# Antibody variants against the ATP synthase epsilon chain

A phenylalanine is the only aromatic residue in this site on the ATP synthase epsilon chain. It sits among strands and loops bearing aliphatic side chains, glycines and several glutamates.

Target: MARQIHVEVVAVEEAIWAGDADMLVARTTEGELGVLAGHAPLLGQLKEPSEVRVKRPEGDLAWEVAGGFLSVGADGVTVLAESAQPTEPSR

Starting antibody Fv: VH: QVQLQQSGPRLVRPSQTLSLTCAISGDSDRNVVNIWSWIRQSPSRGLEWLGRTVLIPRWKNDYAVSVKSRITVNPDTSRNQFTLQLNSVTPEDTALYYCARVPIHIRNPMLKFEYWGQGTLVTVSS VL: QSALTQPASVSGSPGQSITISCTGTSSDPVDYNYVSWYQQHPDKAPKVLLYEVSKRPSGVSSRFSGSKSGNTASLTISGLQAEDQADYHCSSLADNFTFVFGGGTKLTVL

Predicted structure:
Amino acid sequence: MARQIHVEVVAVEEAIWAGDADMLVARTTEGELGVLAGHAPLLGQLKEPSEVRVKRPEGDLAWEVAGGFLSVGADGVTVLAESAQPTEPSR
Amino acid sequence: QVQLQQSGPRLVRPSQTLSLTCAISGDSDRNVVNIWSWIRQSPSRGLEWLGRTVLIPRWKNDYAVSVKSRITVNPDTSRNQFTLQLNSVTPEDTALYYCARVPIHIRNPMLKFEYWGQGTLVTVSS
Amino acid sequence: QSALTQPASVSGSPGQSITISCTGTSSDPVDYNYVSWYQQHPDKAPKVLLYEVSKRPSGVSSRFSGSKSGNTASLTISGLQAEDQADYHCSSLADNFTFVFGGGTKLTVL
Repeated sequence: MARQIHVEVVAVEEAIWAGDADMLVARTTEGELGVLAGHAPLLGQLKEPSEVRVKRPEGDLAWEVAGGFLSVGADGVTVLAESAQPTEPSR
Repeated sequence: QVQLQQSGPRLVRPSQTLSLTCAISGDSDRNVVNIWSWIRQSPSRGLEWLGRTVLIPRWKNDYAVSVKSRITVNPDTSRNQFTLQLNSVTPEDTALYYCARVPIHIRNPMLKFEYWGQGTLVTVSS
Repeated sequence: QSALTQPASVSGSPGQSITISCTGTSSDPVDYNYVSWYQQHPDKAPKVLLYEVSKRPSGVSSRFSGSKSGNTASLTISGLQAEDQADYHCSSLADNFTFVFGGGTKLTVL
């Protein structure tokens, strides 16, 4: 229903997940951030450790990330982290 | 420590392809993602970012709109270098060409063009 | 249209402070938190002075400072010296780790 964004979660050594979402929620060193379609360009340093959450109609996903950044652009949002481990909620 | 050494022809005829190479030494940090860029400079346009390559597939190649239809930037990791190809050149492509690297530390990006090649003056003329 | 606009030239006398502006357009997808500044002397490659608006790399004089307000970043050079005579360029991050440069500013020390 709402316009979606493309999300990629990438660790240093592997692609973790890619897909469309209603929103990405992350914690940066500047505070908590929710990314929706049409969000202005942004590069944010992720708080360490922090959770990255993806909200979707088919169920939410989350990862605990150990250091990294997120990059918001016209094509969507990319999270690049040293590691990312799935956490609750896995849906 | 990081050094960029450029090579390539200094004279190219109109309609031909300009090809330049940038060789890199001194980079070994695995927690650094390298953005490998080409930038040119002319008296009329100043510094002009042309494009870059990076080894993260999502961001692999992207180019300035003004040259997007004619440009390719390719890594050659086996030779520790990257190249610029600019097709169908005109005299307006006459410029001093630089290669440059932006090292991104994953925990703290610190984005800046810190490492520059020596520059290659390319003249496009018949 | 150019994504970043700088004045073509500025001038100042030794000991004075000068400011060079770098103004973006609202139509361009740039992240104004990642403006950087470069000094370029004749026949040399650019050298980074500031990144992330106001951060100085090691070895850069504290006479160089930066700020931003809205779509405008500023480089200020205090205590102007003869060797500051050079071209100055701003740059900003766009999406997907692409970049744009301003048109450049020639600083003349009188």

Every structure and binding effect here, however believable, is computed rather than measured. Antibody residues carry HC (heavy chain) or LC (light chain), and unprefixed residues belong to the target. Numbering is sequential along each chain.

## Variant 1

HC L55 in CDR-H2 has no stable target contact, while LC N96 in CDR-L3 hydrogen-bonds to D75. What does HC L55Y + LC N96V do?

Prediction: It greatly outperforms the start in silico and becomes the current lead. LC V96 rests against S71 and V72, while HC Y55 finds no lasting partner. Nonpolar packing may suit this strand better than the former hydrogen bond, although neither mutation is tested alone.

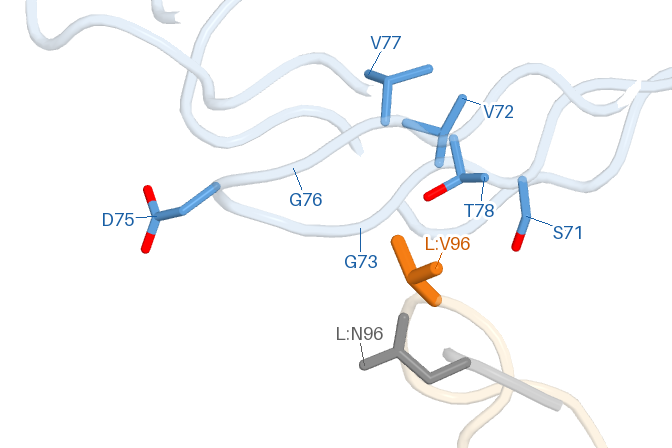
LC N96V near S71, V72 and D75, with the old side chain gray, the new one orange and target residues blue. The close-ups each come from a single predicted structure, whose polar contacts are dashed; the text follows the consensus of the predictions, so the two can differ.

## Variant 2

LC V96 touches S71 and V72, and LC F97 lies against F69 and S71. How does LC V96L + LC F97T fare?

Prediction: It comes out far behind the current lead. LC L96 reaches F69 and makes a backbone hydrogen bond to S71, but LC T97 loses contact. Threonine probably cannot replace the ring's broad surface.

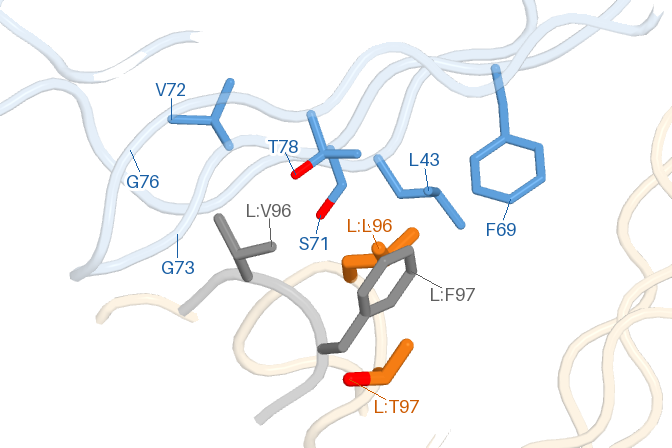
LC V96L + LC F97T beside L43, F69 and S71.

## Variant 3

HC P57 in CDR-H2 contacts V10, E13, E14 and A15, while LC P29 in CDR-L1 meets P41. What follows from HC P57A + LC P29G?

Prediction: The pair is predicted to weaken binding. HC A57 keeps only V10, LC G29 disengages, and LC D31 loses its contacts from P41 through L43. Glycine may leave CDR-L1 too flexible.

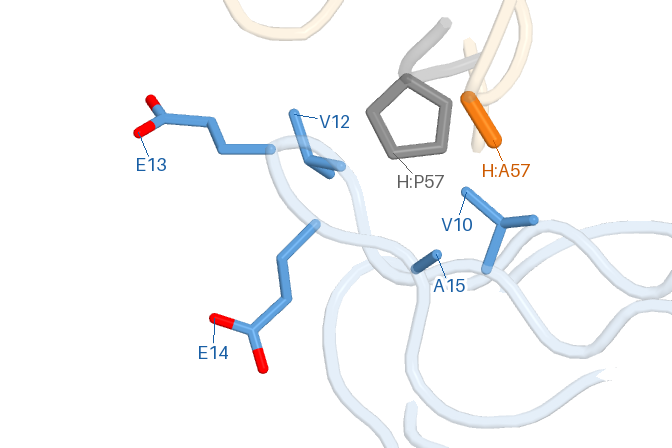
HC P57A with V10, E13, E14 and A15.

## Variant 4

HC I106 in CDR-H3 touches V12 and L80, and LC D95 lies against G73. What happens with HC I106W + LC D95F?

Prediction: The variant underperforms badly in silico. The complex cannot be modelled reliably, so no contacts explain the result, though two bulky rings may be hard to accommodate.

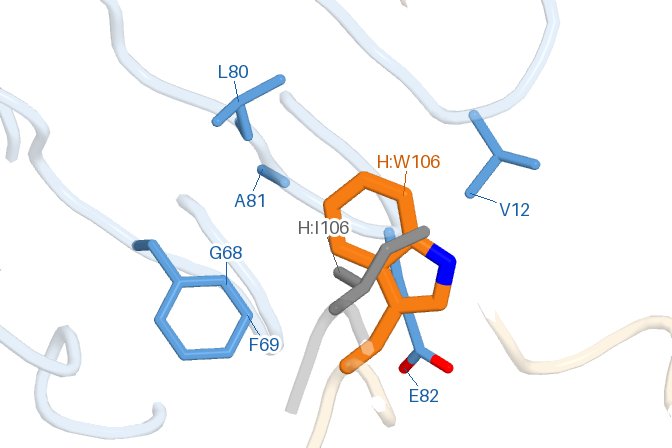
HC I106W near V12, F69 and L80.

## Variant 5

HC I106 contacts V12 and L80, whereas LC A94 only grazes P41. How does HC I106R + LC A94L compare?

Prediction: Modelled binding is essentially unchanged, and the current lead stays. HC R106 lies along V12, A81 and E82 and hydrogen-bonds to the A81 backbone, while LC L94 remains marginal. Arginine's flexible stem may substitute for isoleucine's packing.

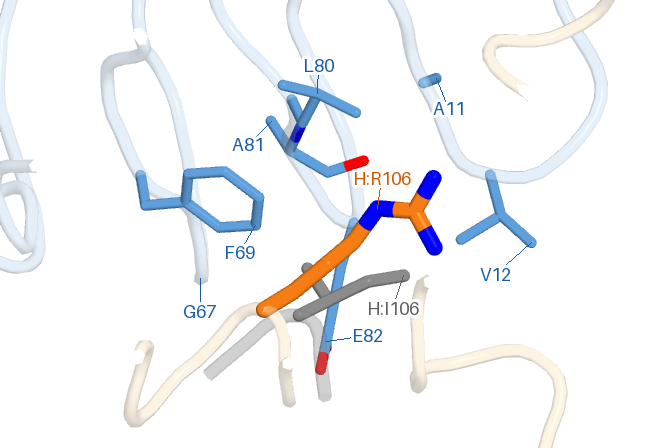
HC I106R beside V12, A81 and E82.

## Variant 6

HC I104 in CDR-H3 rests on F69, and LC L93 in CDR-L3 on L43. What is the effect of HC I104N + LC L93I?

Prediction: It is predicted to diminish binding sharply. Both replacements merely brush their partners, suggesting that this hydrophobic patch needs nonpolar side chains of suitable reach and shape.

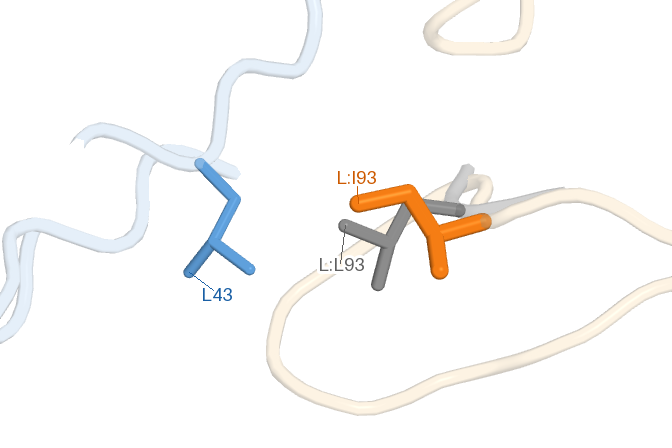
LC L93I next to L43.

## Variant 7

HC P57 spans V10 and E13 through A15, and LC P29 touches P41. Where does HC P57A + LC P29V rank?

Prediction: It comes out ahead and becomes the current lead. HC A57 keeps V10 and LC V29 has no stable contact, but HC I56, HC R107 and HC P109 gain V10, G67 and Q45, respectively. Only LC position 29 differs from variant 3, so valine is favored over glycine, perhaps because it steadies the loop.

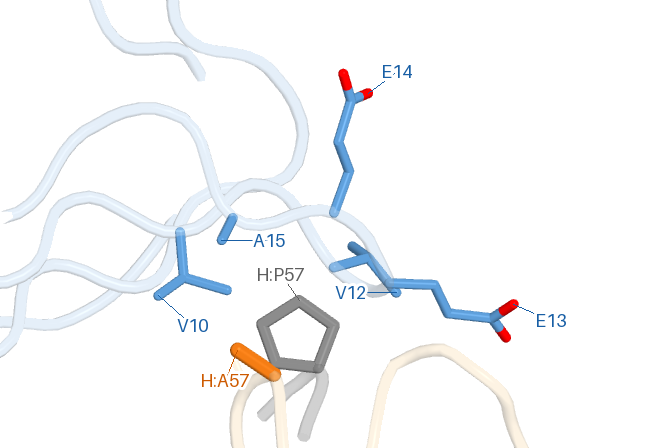
HC P57A near V10, E13 and A15.

## Variant 8

HC M110 in CDR-H3 skims L43, while LC V96 now sits against V72 and G73. What does HC M110S + LC V96I bring?

Prediction: The pair is predicted to boost binding, and both mutations are carried forward. Each position keeps its partners, and HC I56 gains L80. Isoleucine may fill the space more fully, but the contacts do not settle which mutation matters.

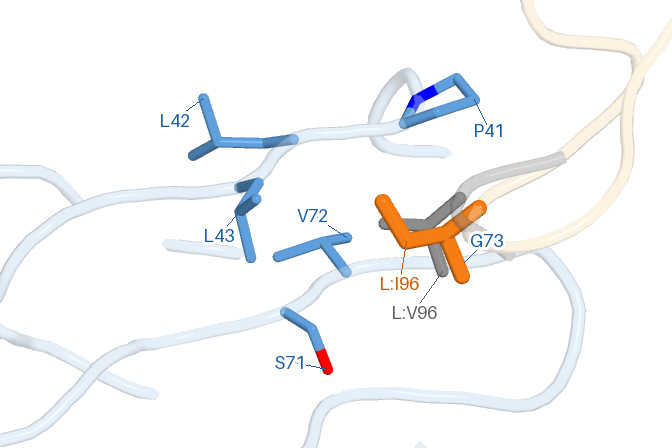
LC V96I beside V72 and G73.

## Variant 9

HC K60 in CDR-H2 forms a salt bridge with E8, and LC F97 contacts L43 and S71. How does HC K60Q + LC F97A perform?

Prediction: It falls far behind in the prediction. Neither new residue holds a target contact, so the lost charge pair and the missing ring may both contribute.

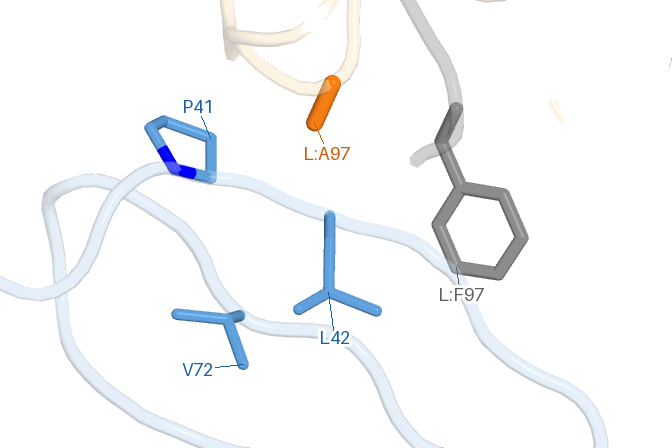
LC F97A near P41, L42 and V72, with the previous binder superposed on the new pose.

## Variant 10

LC D95 touches G73 and A74, hydrogen-bonding to the latter's backbone, and LC I96 meets V72 and G73. What comes of LC D95N + LC I96V?

Prediction: It underperforms the current lead in silico. The contacts persist and offer no explanation. Possibly charged aspartate accepts the hydrogen bond better than asparagine does.

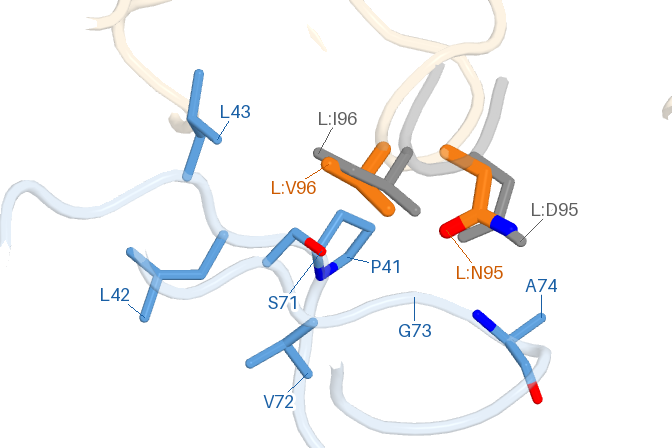
LC D95N + LC I96V with V72, G73 and A74.

## Variant 11

LC D95 and LC I96 together cover V72 through A74. What about LC D95E + LC I96R?

Prediction: This is predicted to weaken binding greatly. LC E95 keeps the backbone hydrogen bond, while LC R96 exchanges its packing for a salt bridge with D75. That bridge may be poor compensation for a snug nonpolar fit.

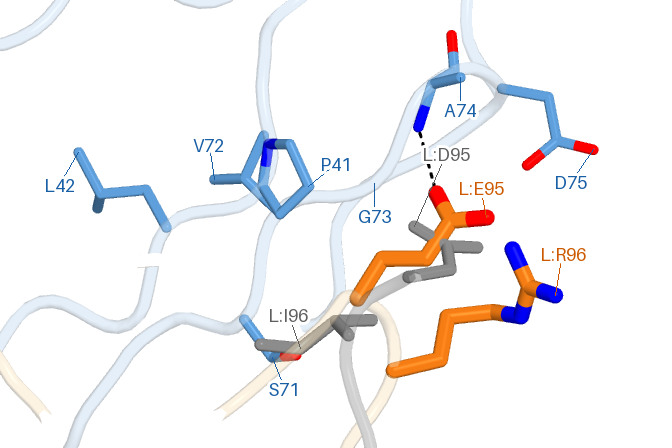
LC D95E + LC I96R near G73, A74 and D75.

## Variant 12

In CDR-H3, HC P109 nestles against L43, Q45 and F69, and HC L111 also meets L43. How does HC P109M + HC L111V fare?

Prediction: It underperforms by a wide margin in silico. HC M109 adds G44 and a backbone hydrogen bond to Q45, but HC V111 hardly reaches L43, and LC D95 loses its packing. Removing proline's constraint or shortening leucine may disturb the fit.

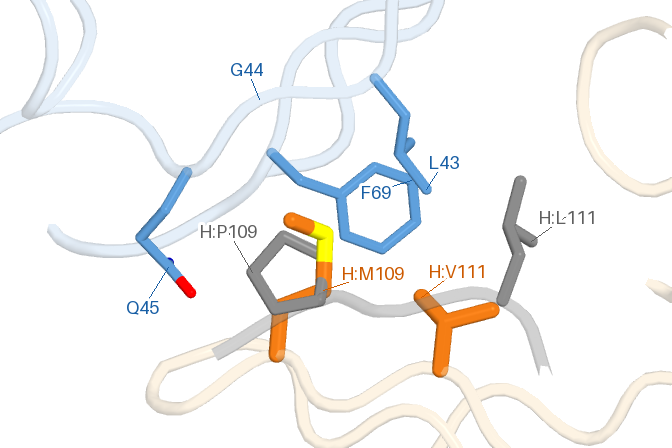
HC P109M + HC L111V beside L43, G44, Q45 and F69.

## Variant 13

With HC P109 on L43, Q45 and F69, and HC L111 on L43, what does HC P109H + HC L111I do?

Prediction: It is predicted to diminish binding severely. HC H109 hydrogen-bonds to Q45 but leaves F69, and LC D95 again loses packing. Because HC I111 retains L43, proline's removal is the likelier cause shared with variant 12.

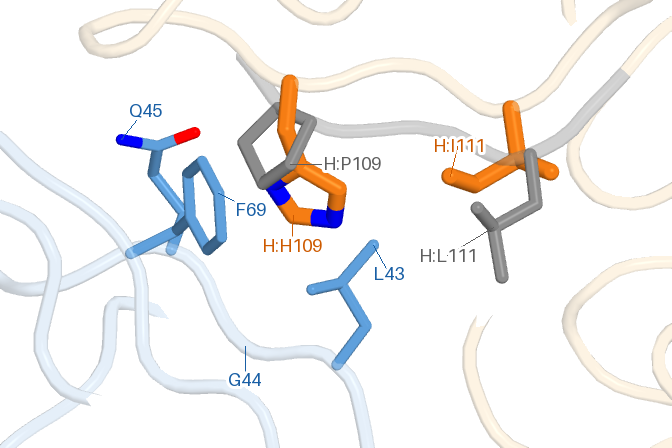
HC P109H + HC L111I with L43, Q45 and F69.

## Variant 14

HC I106 now contacts F69 and L80, while HC P109 covers L43, Q45 and F69. Where does HC I106D + HC P109V land?

Prediction: It comes out far behind, with no dependable model of the complex to explain why. A carboxylate near hydrophobic residues and E82 could be costly, as could losing proline.

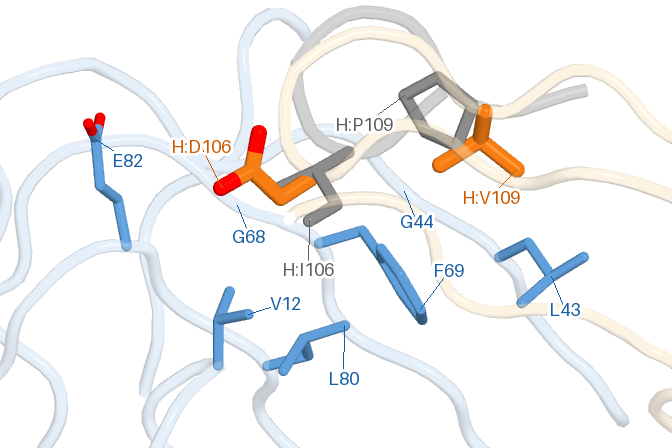
HC I106D + HC P109V near L43, F69, L80 and E82.

## Variant 15

HC N31 in CDR-H1 scarcely reaches E82, and LC I96 touches V72 and G73. What results from HC N31L + LC I96V?

Prediction: It is about level in silico, so the current lead stands. HC L31 settles against E82 and LC V96 adds S71, while HC I56 loses L80. Gains and losses may cancel.

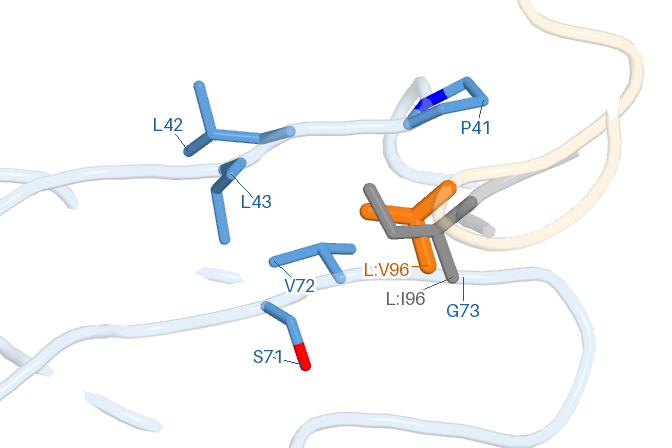
LC I96V beside S71, V72 and G73.

## Variant 16

HC I56 in CDR-H2 rests on V10 and L80, and LC I96 on V72 and G73. How does HC I56W + LC I96M compare?

Prediction: The pair is predicted to weaken binding substantially. HC W56 adds F69 and T78, while LC M96 leaves V72 and gains S71, V77 and T78. These wider contacts do not explain the drop, though crowding might.

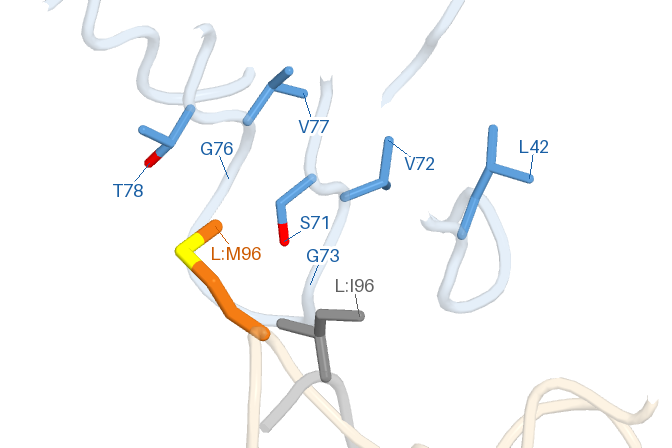
LC I96M among S71, V72, G73, V77 and T78.

## Variant 17

HC R107 in CDR-H3 forms salt bridges with E48 and E82, touches G67 and makes a backbone hydrogen bond to Q45. LC D31 in CDR-L1 grazes P41. What does HC R107E + LC D31N change?

Prediction: The variant underperforms in silico. HC E107 keeps the hydrogen bond but loses both bridges and sits near the like-charged E82. LC N31 remains peripheral, making charge reversal the likelier cause.

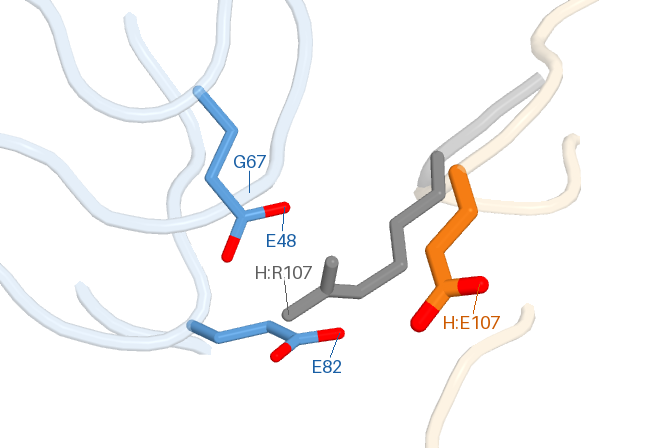
HC R107E with E48, G67 and E82.

## Variant 18

HC I56 touches V10 and L80, and HC I106 touches F69 and L80. What is the effect of HC I56L + HC I106L?

Prediction: Computed binding holds roughly steady, and the current lead is retained. HC L56 only brushes E8 and L80, while HC L106 shifts to E82. Both positions appear to tolerate some repacking.

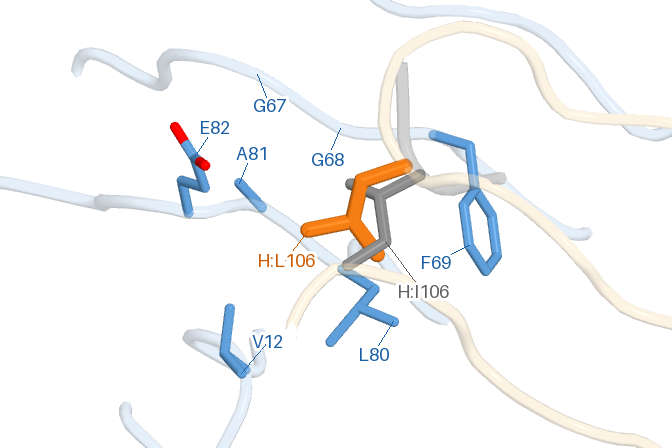
HC I106L near F69, L80 and E82.

## What the predictions favor

The best design is variant 8, far ahead of the start in the prediction. It carries HC L55Y + HC P57A + HC M110S + LC P29V + LC N96I.

Final design: VH: QVQLQQSGPRLVRPSQTLSLTCAISGDSDRNVVNIWSWIRQSPSRGLEWLGRTVYIARWKNDYAVSVKSRITVNPDTSRNQFTLQLNSVTPEDTALYYCARVPIHIRNPSLKFEYWGQGTLVTVSS VL: QSALTQPASVSGSPGQSITISCTGTSSDVVDYNYVSWYQQHPDKAPKVLLYEVSKRPSGVSSRFSGSKSGNTASLTISGLQAEDQADYHCSSLADIFTFVFGGGTKLTVL

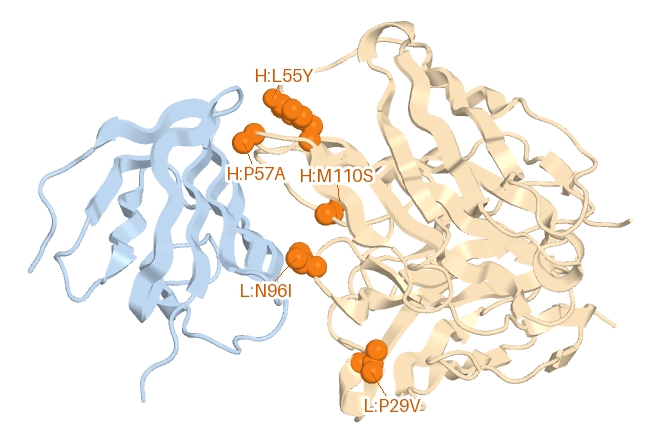
The final complex, with the target pale blue, the binder pale orange and side chains that differ from the start as orange spheres.

Because the mutations come in pairs, most single-position preferences are inferences. The predictions favor nonpolar cover over L43 and F69 from HC I104, HC P109, HC L111 and aromatic LC F97. Beside V72 and G73, they favor isoleucine or valine at LC position 96.

Around this core, the preferred design pairs HC R107 with E48 and E82, and HC R58 and HC K60 with E8. LC Y34 and LC D95 hydrogen-bond to the target backbone. HC position 106 accepts isoleucine, leucine or arginine.

The predictions argue against replacing HC P109, shrinking LC F97, making HC I104 polar, putting glycine at LC position 29 or placing acids near E82. They also disfavor variants that add large rings at HC positions 56 or 106, or longer side chains at LC position 96, even where these touch more of the target.